# Minibinder mutations against a DUF3786 domain-containing protein from Paeniclostridium sordellii

Target sequence: IRFLINGIYKNQTNIYLSYKETAGGYVYYSNFKSRTIKPFINRYKDNCDLLKKHMEKIKAEKLDMGDISYKVSFLNEVYVVFILWYGDEEFEAEGNILFDSNINSYFNAEDLAVIPDIILNNLK

Starting binder sequence: SAFEEFLRRNGGLSLPELIPKAARMVLRIKMFMMENGLEDDEEMREELREAIEIMNRLLEEARRQQ

Co-folded model of the target and the binder:
């Protein structure tokens, strides 16, 4: 079958893309950042133990990216990575949200902006 | 069944076309529940469960064709 030859029903690849790198993502990046990345940073930049507690509760997989990072399963084969770099006296905290490279097999850029918002809403 | 109805509504679509449609259906239900504070509503939870089952059945078929 044609899509088996091309691998079109994309299993997890473990190659991660930023939102800007996804199909159509560059156009909507400002909205994505304000809706997801910024709230993520603001919630956890001063409380990495809380981030750890919340992510462990949803059984996210810890990764070795940034100062602290987690891989979250949103749906079967749909994974989102949250990365935080701690701030200090000279530098603001930073963060990023990445998607497995299979992501455009499932969602367009508009839908992608919603996914981390939903995940963050469920972290309690 | 909800799965059979989904396939009927989307007749003629290939598996790579059906998967994103099912994924979007799940996403839309989750978003509606979040926006309206309905995460604990049993009827909405059942609707979500059915949508996720549709998605999972499509993914199982995709893996079988691998």
């Amino acid at each position: 079958i044609r899509f088996l030859i091309n691998g079109i029903y994309k299993n997890q690849t473990n190659i991660y893309l930023s939102y800007k790198e996804t199909a159509g993502g560059y156009v909507y990046y400002s909205n994505f950042k304000s809706r997801t990345i910024k709230p993520f940073i603001n919630r956890y930049k001063d409380n990495c133990d809380l981030l750890k507690k919340h992510m462990e509760k949803i059984k996210a997989e810890k990764l070795d990216m940034g100062d602290i990072s987690y891989k979250v399963s949103f749906l079967n084969e749909v994974y989102v990575v949250f990365i935080l770099w701690y701030g200090d006296e000279e530098f603001e905290a930073e963060g990023n949200i990445l998607f497995d490279s299979n992501i455009n097999s499932y969602f367009n850029a508009e839908d992608l902006a919603v996914i981390p918002d939903i995940i963050l809403n469920n972290l309690k | 069944s909800a799965f059979e109805e989904f396939l009927r509504r989307n007749g003629g679509l290939s598996l790579p076309e059906l998967i994103p449609k099912a994924a979007r259906m799940v996403l839309r239900i989750k978003m509606f529940m979040m926006e309206n504070g309905l995460e604990d509503d049993e009827e909405m939870r059942e609707e979500l469960r059915e949508a996720i089952e549709i998605m999972n059945r499509l993914l199982e078929e995709a893996r079988r064709q691998q």

All structures and effects on binding described here were computed, and none was measured.

## Trial 1. R63K

The R63K mutation was predicted to weaken binding relative to the starting design. Arg63, in the binder's third helix, had formed a salt bridge with Glu77 in a target loop. Lysine kept the positive charge on a slightly shorter side chain, but the variant could not be placed reliably on the target, leaving the cause unclear. The starting design remained the current lead.

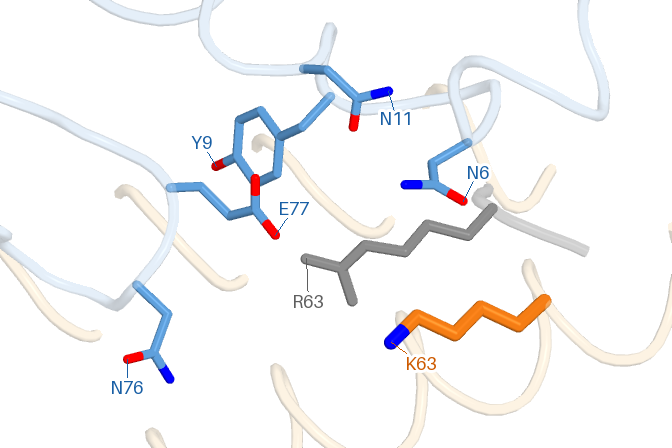
R63K near target Asn76 and Glu77, with the old side chain in gray, the new one in orange and target residues in blue. Each close-up shows one of several predicted models, with close polar atoms joined by dashes; the description keeps to bonds found in a majority of the models.

## Trial 2. Q65L

With Q65L, the modelled interaction got weaker. Gln65, near the end of the binder's third helix, had only grazed target Ile1 and Phe3. Leucine could in principle suit such nonpolar neighbors, but the variant's position on the target was uncertain and there was no evidence of better packing. The mutation was dropped.

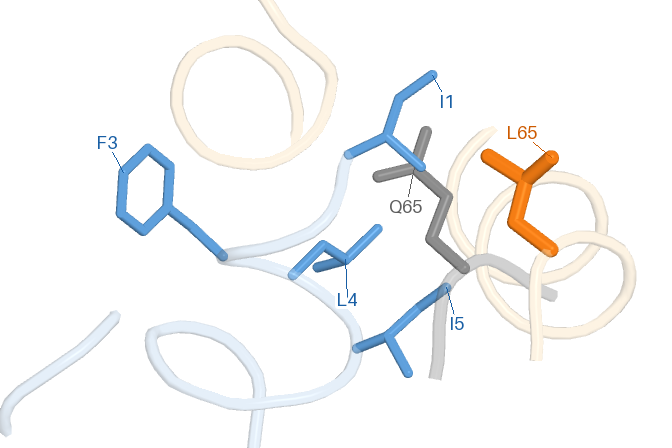
Q65L beside target Ile1, Phe3, Leu4 and Ile5.

## Trial 3. Q65Y

A tyrosine at the same position, Q65Y, was predicted to weaken binding. No dependable model of the complex showed whether the ring improved on glutamine's light contact with target Ile1 and Phe3. Together with the leucine result, this suggested that a more hydrophobic side chain offered little at this peripheral site. Gln65 was retained.

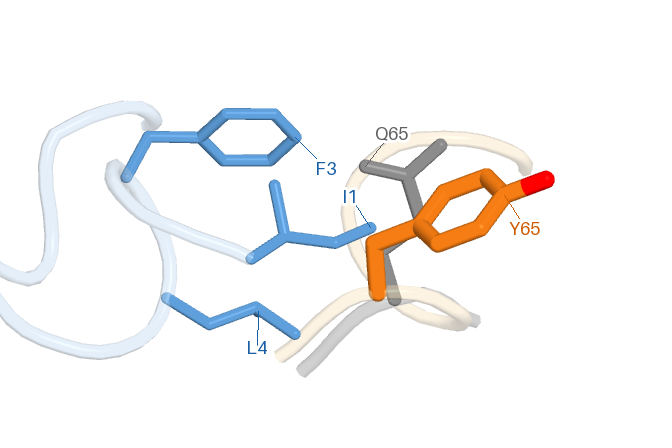
Q65Y laid onto the earlier design's pose, with target Ile1, Phe3 and Leu4.

## Trial 4. M34K

The modelled interaction got weaker with M34K. Met34, in the binder's second helix, had rested against Ile118 and Asn121 on a target helix. Lysine is similarly long and flexible, but its charged tip is costly to shield from water and may have been a poor match for the isoleucine. The variant had no well-defined binding arrangement with which to check this, and it was discarded.

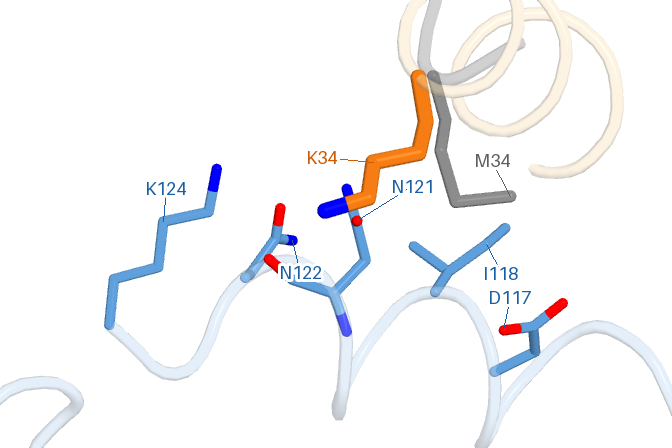
M34K laid onto the earlier design's pose, near target Asp117, Ile118, Asn121 and Asn122.

## Trial 5. A62M

A62M was predicted to weaken binding. Ala62, in the binder's third helix, had made only marginal contact with Tyr9 in a target loop. Methionine offered more surface for the aromatic ring, but the variant did not settle into a reliable position. There may have been too little room for the longer side chain, and the alanine stayed.

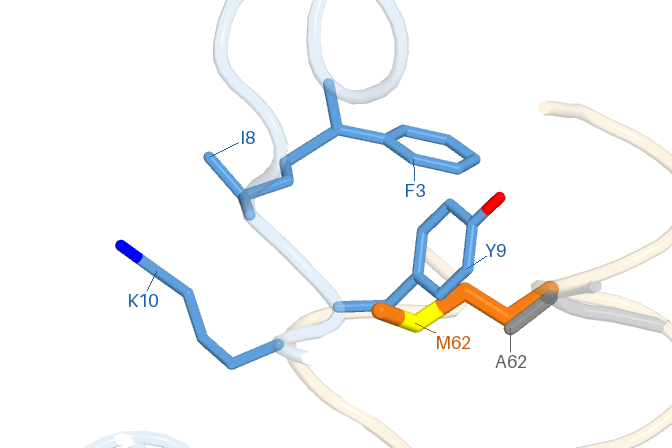
A62M laid onto the earlier design's pose, with target Phe3, Ile8, Tyr9 and Lys10.

## Trial 6. A62F

Phenylalanine at that site, A62F, made the modelled interaction weaker. The complex was too uncertain to show any ring stacking in place of alanine's faint contact with target Tyr9. Both a flexible and a rigid enlargement had now fared worse, consistent with a preference for a small residue here. The current lead was unchanged.

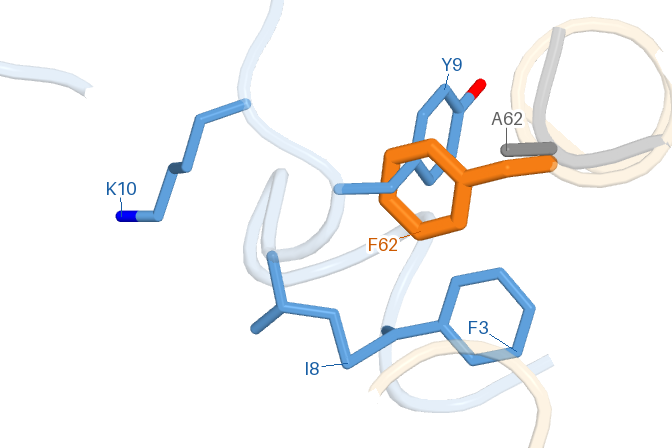
A62F laid onto the earlier design's pose, with target Phe3, Ile8, Tyr9 and Lys10.

## Trial 7. M34L

The M34L mutation was predicted to weaken binding. Leucine preserved the nonpolar character of the methionine that had lain against target Ile118 and Asn121, yet the variant's placement was unreliable. Hydrophobicity alone therefore seemed insufficient, and the shorter, branched side chain may have lacked methionine's reach and flexibility. Met34 was kept.

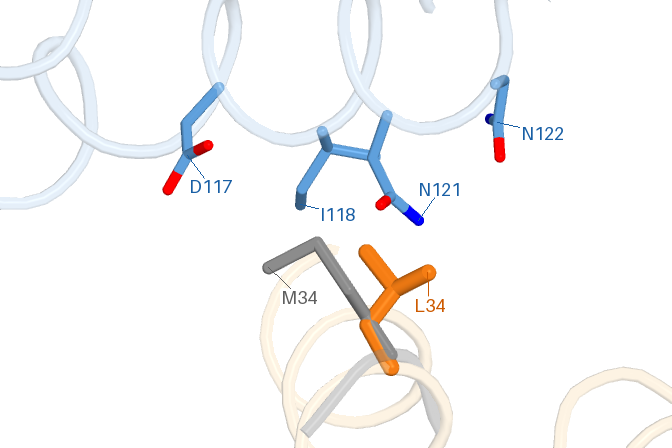
M34L laid onto the earlier design's pose, near target Asp117, Ile118, Asn121 and Asn122.

## Trial 8. N56D

With N56D, the modelled interaction got stronger. Asn56, in the binder's third helix, had only brushed Asn76 in a target loop, whereas Asp56 formed a hydrogen bond with it. Aspartate is nearly the same size as asparagine, and its carboxylate is a better hydrogen-bond acceptor, which plausibly suited this polar partner without adding bulk.

Elsewhere, Glu39 in a binder loop gained a hydrogen bond to target Asn121, so the benefit may not have been entirely local. The N56D variant became the current lead.

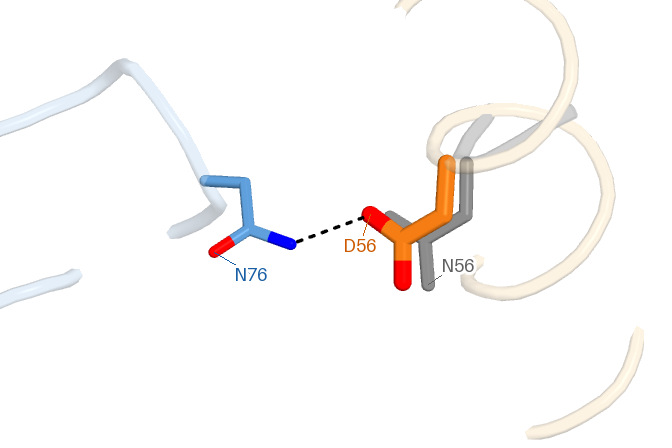
N56D beside target Asn76.

## Trial 9. P20F

P20F was predicted to weaken binding greatly relative to the current lead. Pro20, in the binder's second helix, had lightly touched target Ser105 and Tyr106. The phenylalanine variant yielded no trustworthy arrangement on the target. A large ring may have crowded this close approach, and removing proline's backbone constraint could also have reshaped the helix. The mutation was not carried forward.

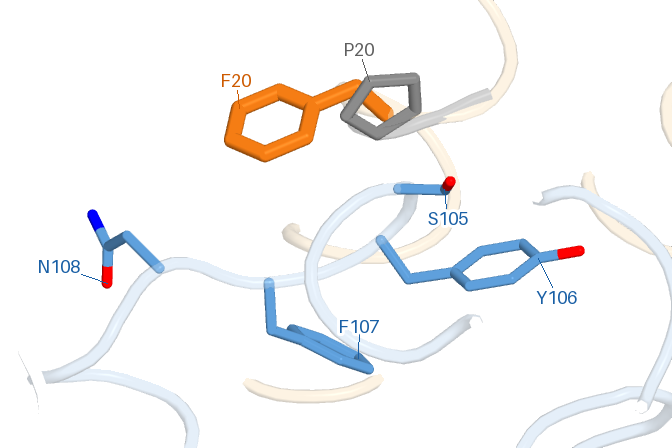
P20F laid onto the earlier design's pose, with target Ser105, Tyr106, Phe107 and Asn108.

## Trial 10. M34H

The modelled interaction got much weaker with M34H. In the current lead, binder Met34 lay across target Asp117, Ile118 and Asn121, while the histidine variant could not be positioned with any certainty. A rigid, polar ring was probably ill suited to following that helical surface. The results for lysine, leucine and histidine together pointed to a need for a side chain that was at once long, flexible and nonpolar. Methionine again stayed.

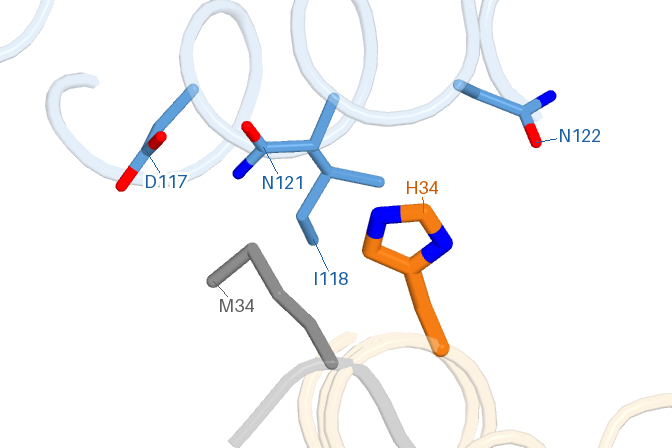
M34H near target Asp117, Ile118, Asn121 and Asn122.

## Trial 11. R63K

R63K, this time made in the design carrying N56D, was predicted to strengthen binding. In this background, binder Arg63 had no consistent contact with the target, while Lys63 formed a salt bridge with target Glu77.

The same mutation had fared worse in trial 1, where arginine already made that bridge. The likely lesson was that the pairing with Glu77 mattered, and that the better residue for supplying it depended on the rest of the binder. The current lead now carried N56D and R63K.

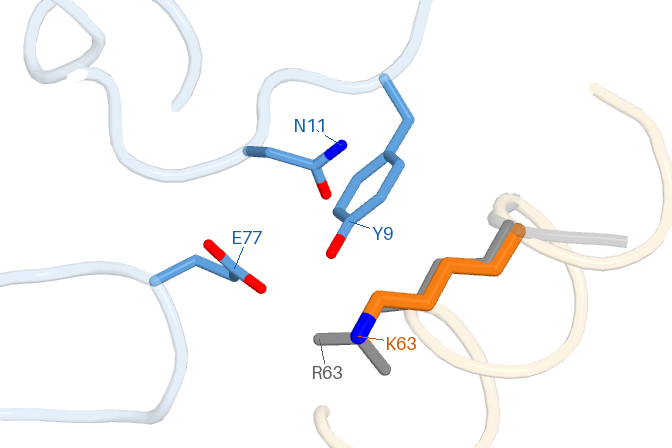
R63K with target Tyr9, Asn11 and Glu77.

## Trial 12. K30R

K30R made the modelled interaction stronger. Lys30, in the binder's second helix, had leaned against Phe74 on a target strand and Ile118 on a target helix, and Arg30 had the same partners, so the contacts did not explain the gain. Arginine's broad, flat guanidinium group may have covered these nonpolar residues better while keeping the positive charge. K30R joined N56D and R63K in the current lead.

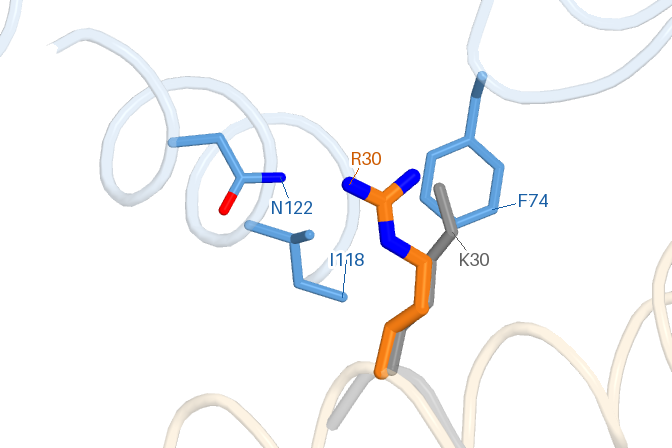
K30R with target Phe74, Ile118 and Asn122.

## Trial 13. K63H

The K63H mutation was predicted to weaken binding by a large margin. The salt bridge from binder Lys63 to target Glu77 disappeared, and His63 only skimmed target Asn11 and Glu77. Histidine is shorter and mostly uncharged at neutral pH, so it probably lacked both the reach and the charge for this pairing. A new contact between binder Ile19 and target Tyr9 did not compensate, and Lys63 was retained.

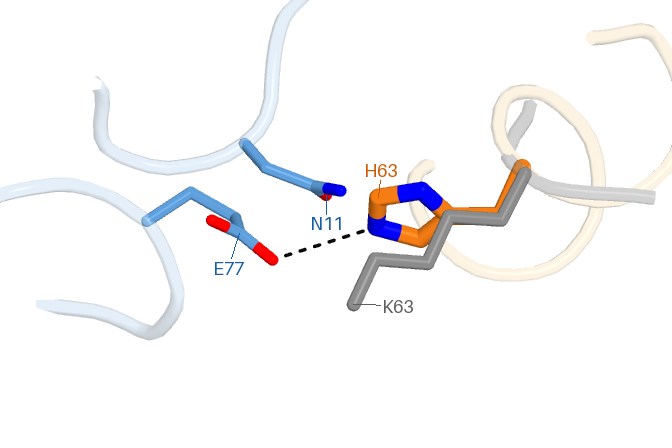
K63H beside target Asn11 and Glu77.

## Trial 14. L59P

With L59P, the modelled interaction got far weaker. Leu59, in the binder's third helix, had nestled against target Asn76, Glu77 and Tyr106, whereas the proline variant had no reliable placement. Proline lacks a backbone amide hydrogen and tends to kink a helix. It probably both removed leucine's packing and disturbed the segment holding binder Asp56 and Lys63. The mutation was rejected.

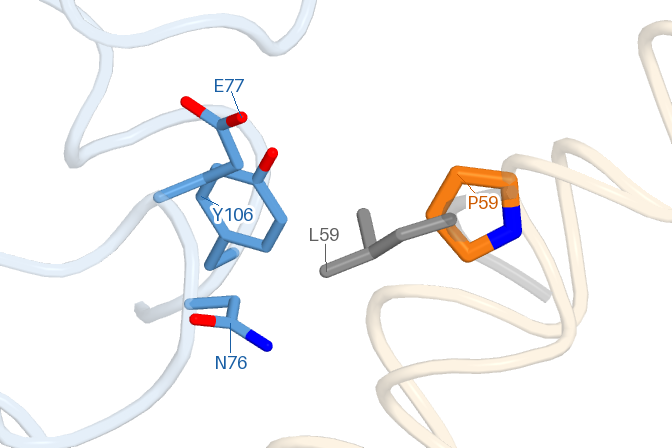
L59P laid onto the earlier design's pose, with target Asn76, Glu77 and Tyr106.

## Trial 15. I52L

I52L was predicted to weaken binding substantially. Ile52, in the binder's third helix, had sat against Leu75 on a target strand, but Leu52 hardly reached it. Farther along the helix, binder Leu59 also lost its contact with target Glu77. Isoleucine and leucine differ only in where they branch, so the fit seemed to depend on shape more than on hydrophobicity. The current lead kept Ile52.

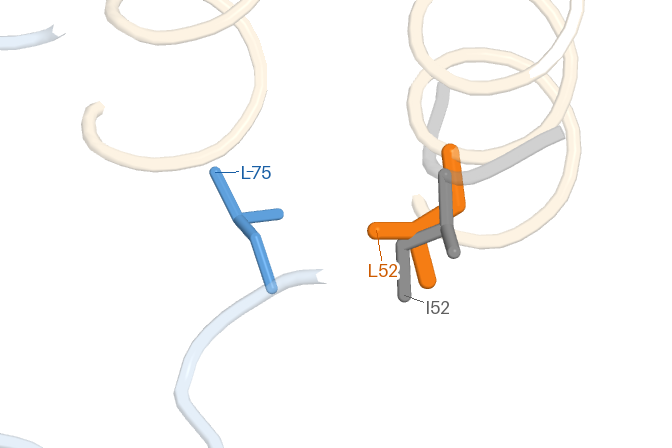
I52L beside target Leu75.

## Trial 16. M55Y

The modelled interaction got much stronger with M55Y. Met55, in the binder's third helix, had contacted target Leu75 and Tyr106. Tyr55 kept those partners, extended its packing to target Asn76 and formed a hydrogen bond with that residue's backbone. Tyrosine probably suited the site by combining a broad ring for the hydrophobic neighbors with a hydroxyl for the polar backbone.

Contacts also shifted along the binder's second helix. Pro16 gained a hydrogen bond between its own backbone and that of target Tyr9, Ile19 exchanged target Tyr106 for Tyr9, and Pro20 came against target Gly7. Binder Arg24 lost its salt bridge with target Asp111. The gain may thus have reflected a wider adjustment of the interface as well as the local fit. The variant became the current lead.

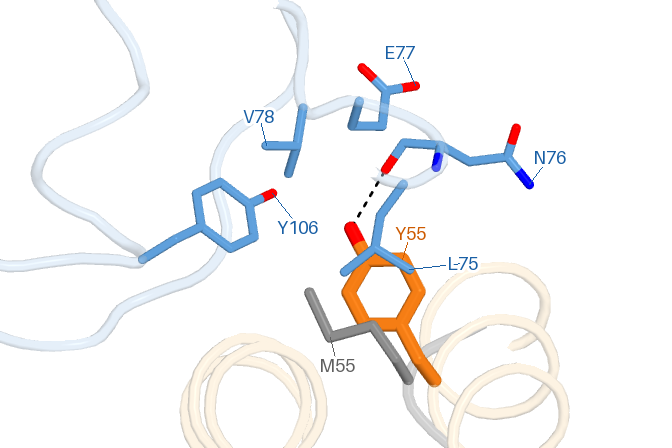
M55Y with target Leu75, Asn76, Glu77, Val78 and Tyr106.

## Final design and target preferences

The best design overall carried K30R, M55Y, N56D and R63K. It was predicted to bind far more strongly than the starting design, and its interface was modelled with confidence.

Final binder sequence: SAFEEFLRRNGGLSLPELIPKAARMVLRIRMFMMENGLEDDEEMREELREAIEIYDRLLEEAKRQQ

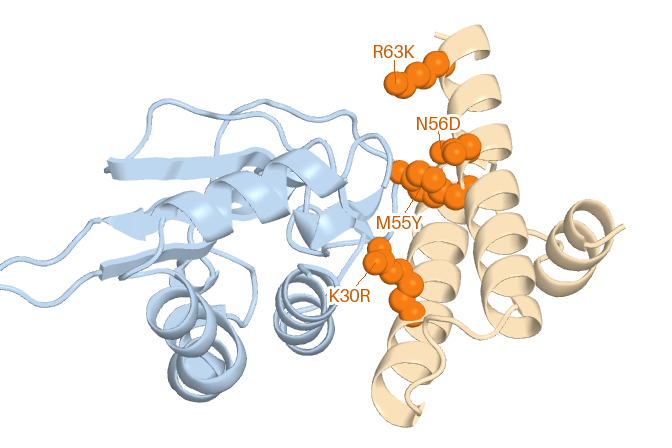
The final complex, with the target in pale blue, the binder in pale orange and the side chains that differ from the start as orange spheres.

The predictions favored a binder whose second helix covered the target's hydrophobic residues. Binder Ala23, Val26, Leu27 and Met31, which were not varied, together contacted target Phe74, Leu75, Phe107, Val114 and Ile115. Arginine was preferred to lysine at binder position 30, over target Phe74 and Ile118, and a flexible, nonpolar methionine did best at position 34, against target Asp117, Ile118 and Asn121. Compact Pro20 fitted among target Gly7, Ile8, Tyr9 and Tyr106.

Along the third helix, the predictions favored a close match to the target's Leu75 to Glu77 segment. This meant isoleucine at binder position 52 against Leu75, tyrosine at 55 for packing and a hydrogen bond to the Asn76 backbone, aspartate at 56 as an acceptor for Asn76, and leucine at 59. Position 63 called for a long, positively charged side chain able to reach Glu77, with lysine preferred once Asp56 was present.

The predictions disfavored added bulk at binder positions 20 and 62, leucine or tyrosine at the peripheral position 65, proline at 59 and histidine at 63. They also argued against lysine, leucine or histidine at 34 and leucine at 52, positions where even exchanging one nonpolar side chain for another was predicted to weaken binding.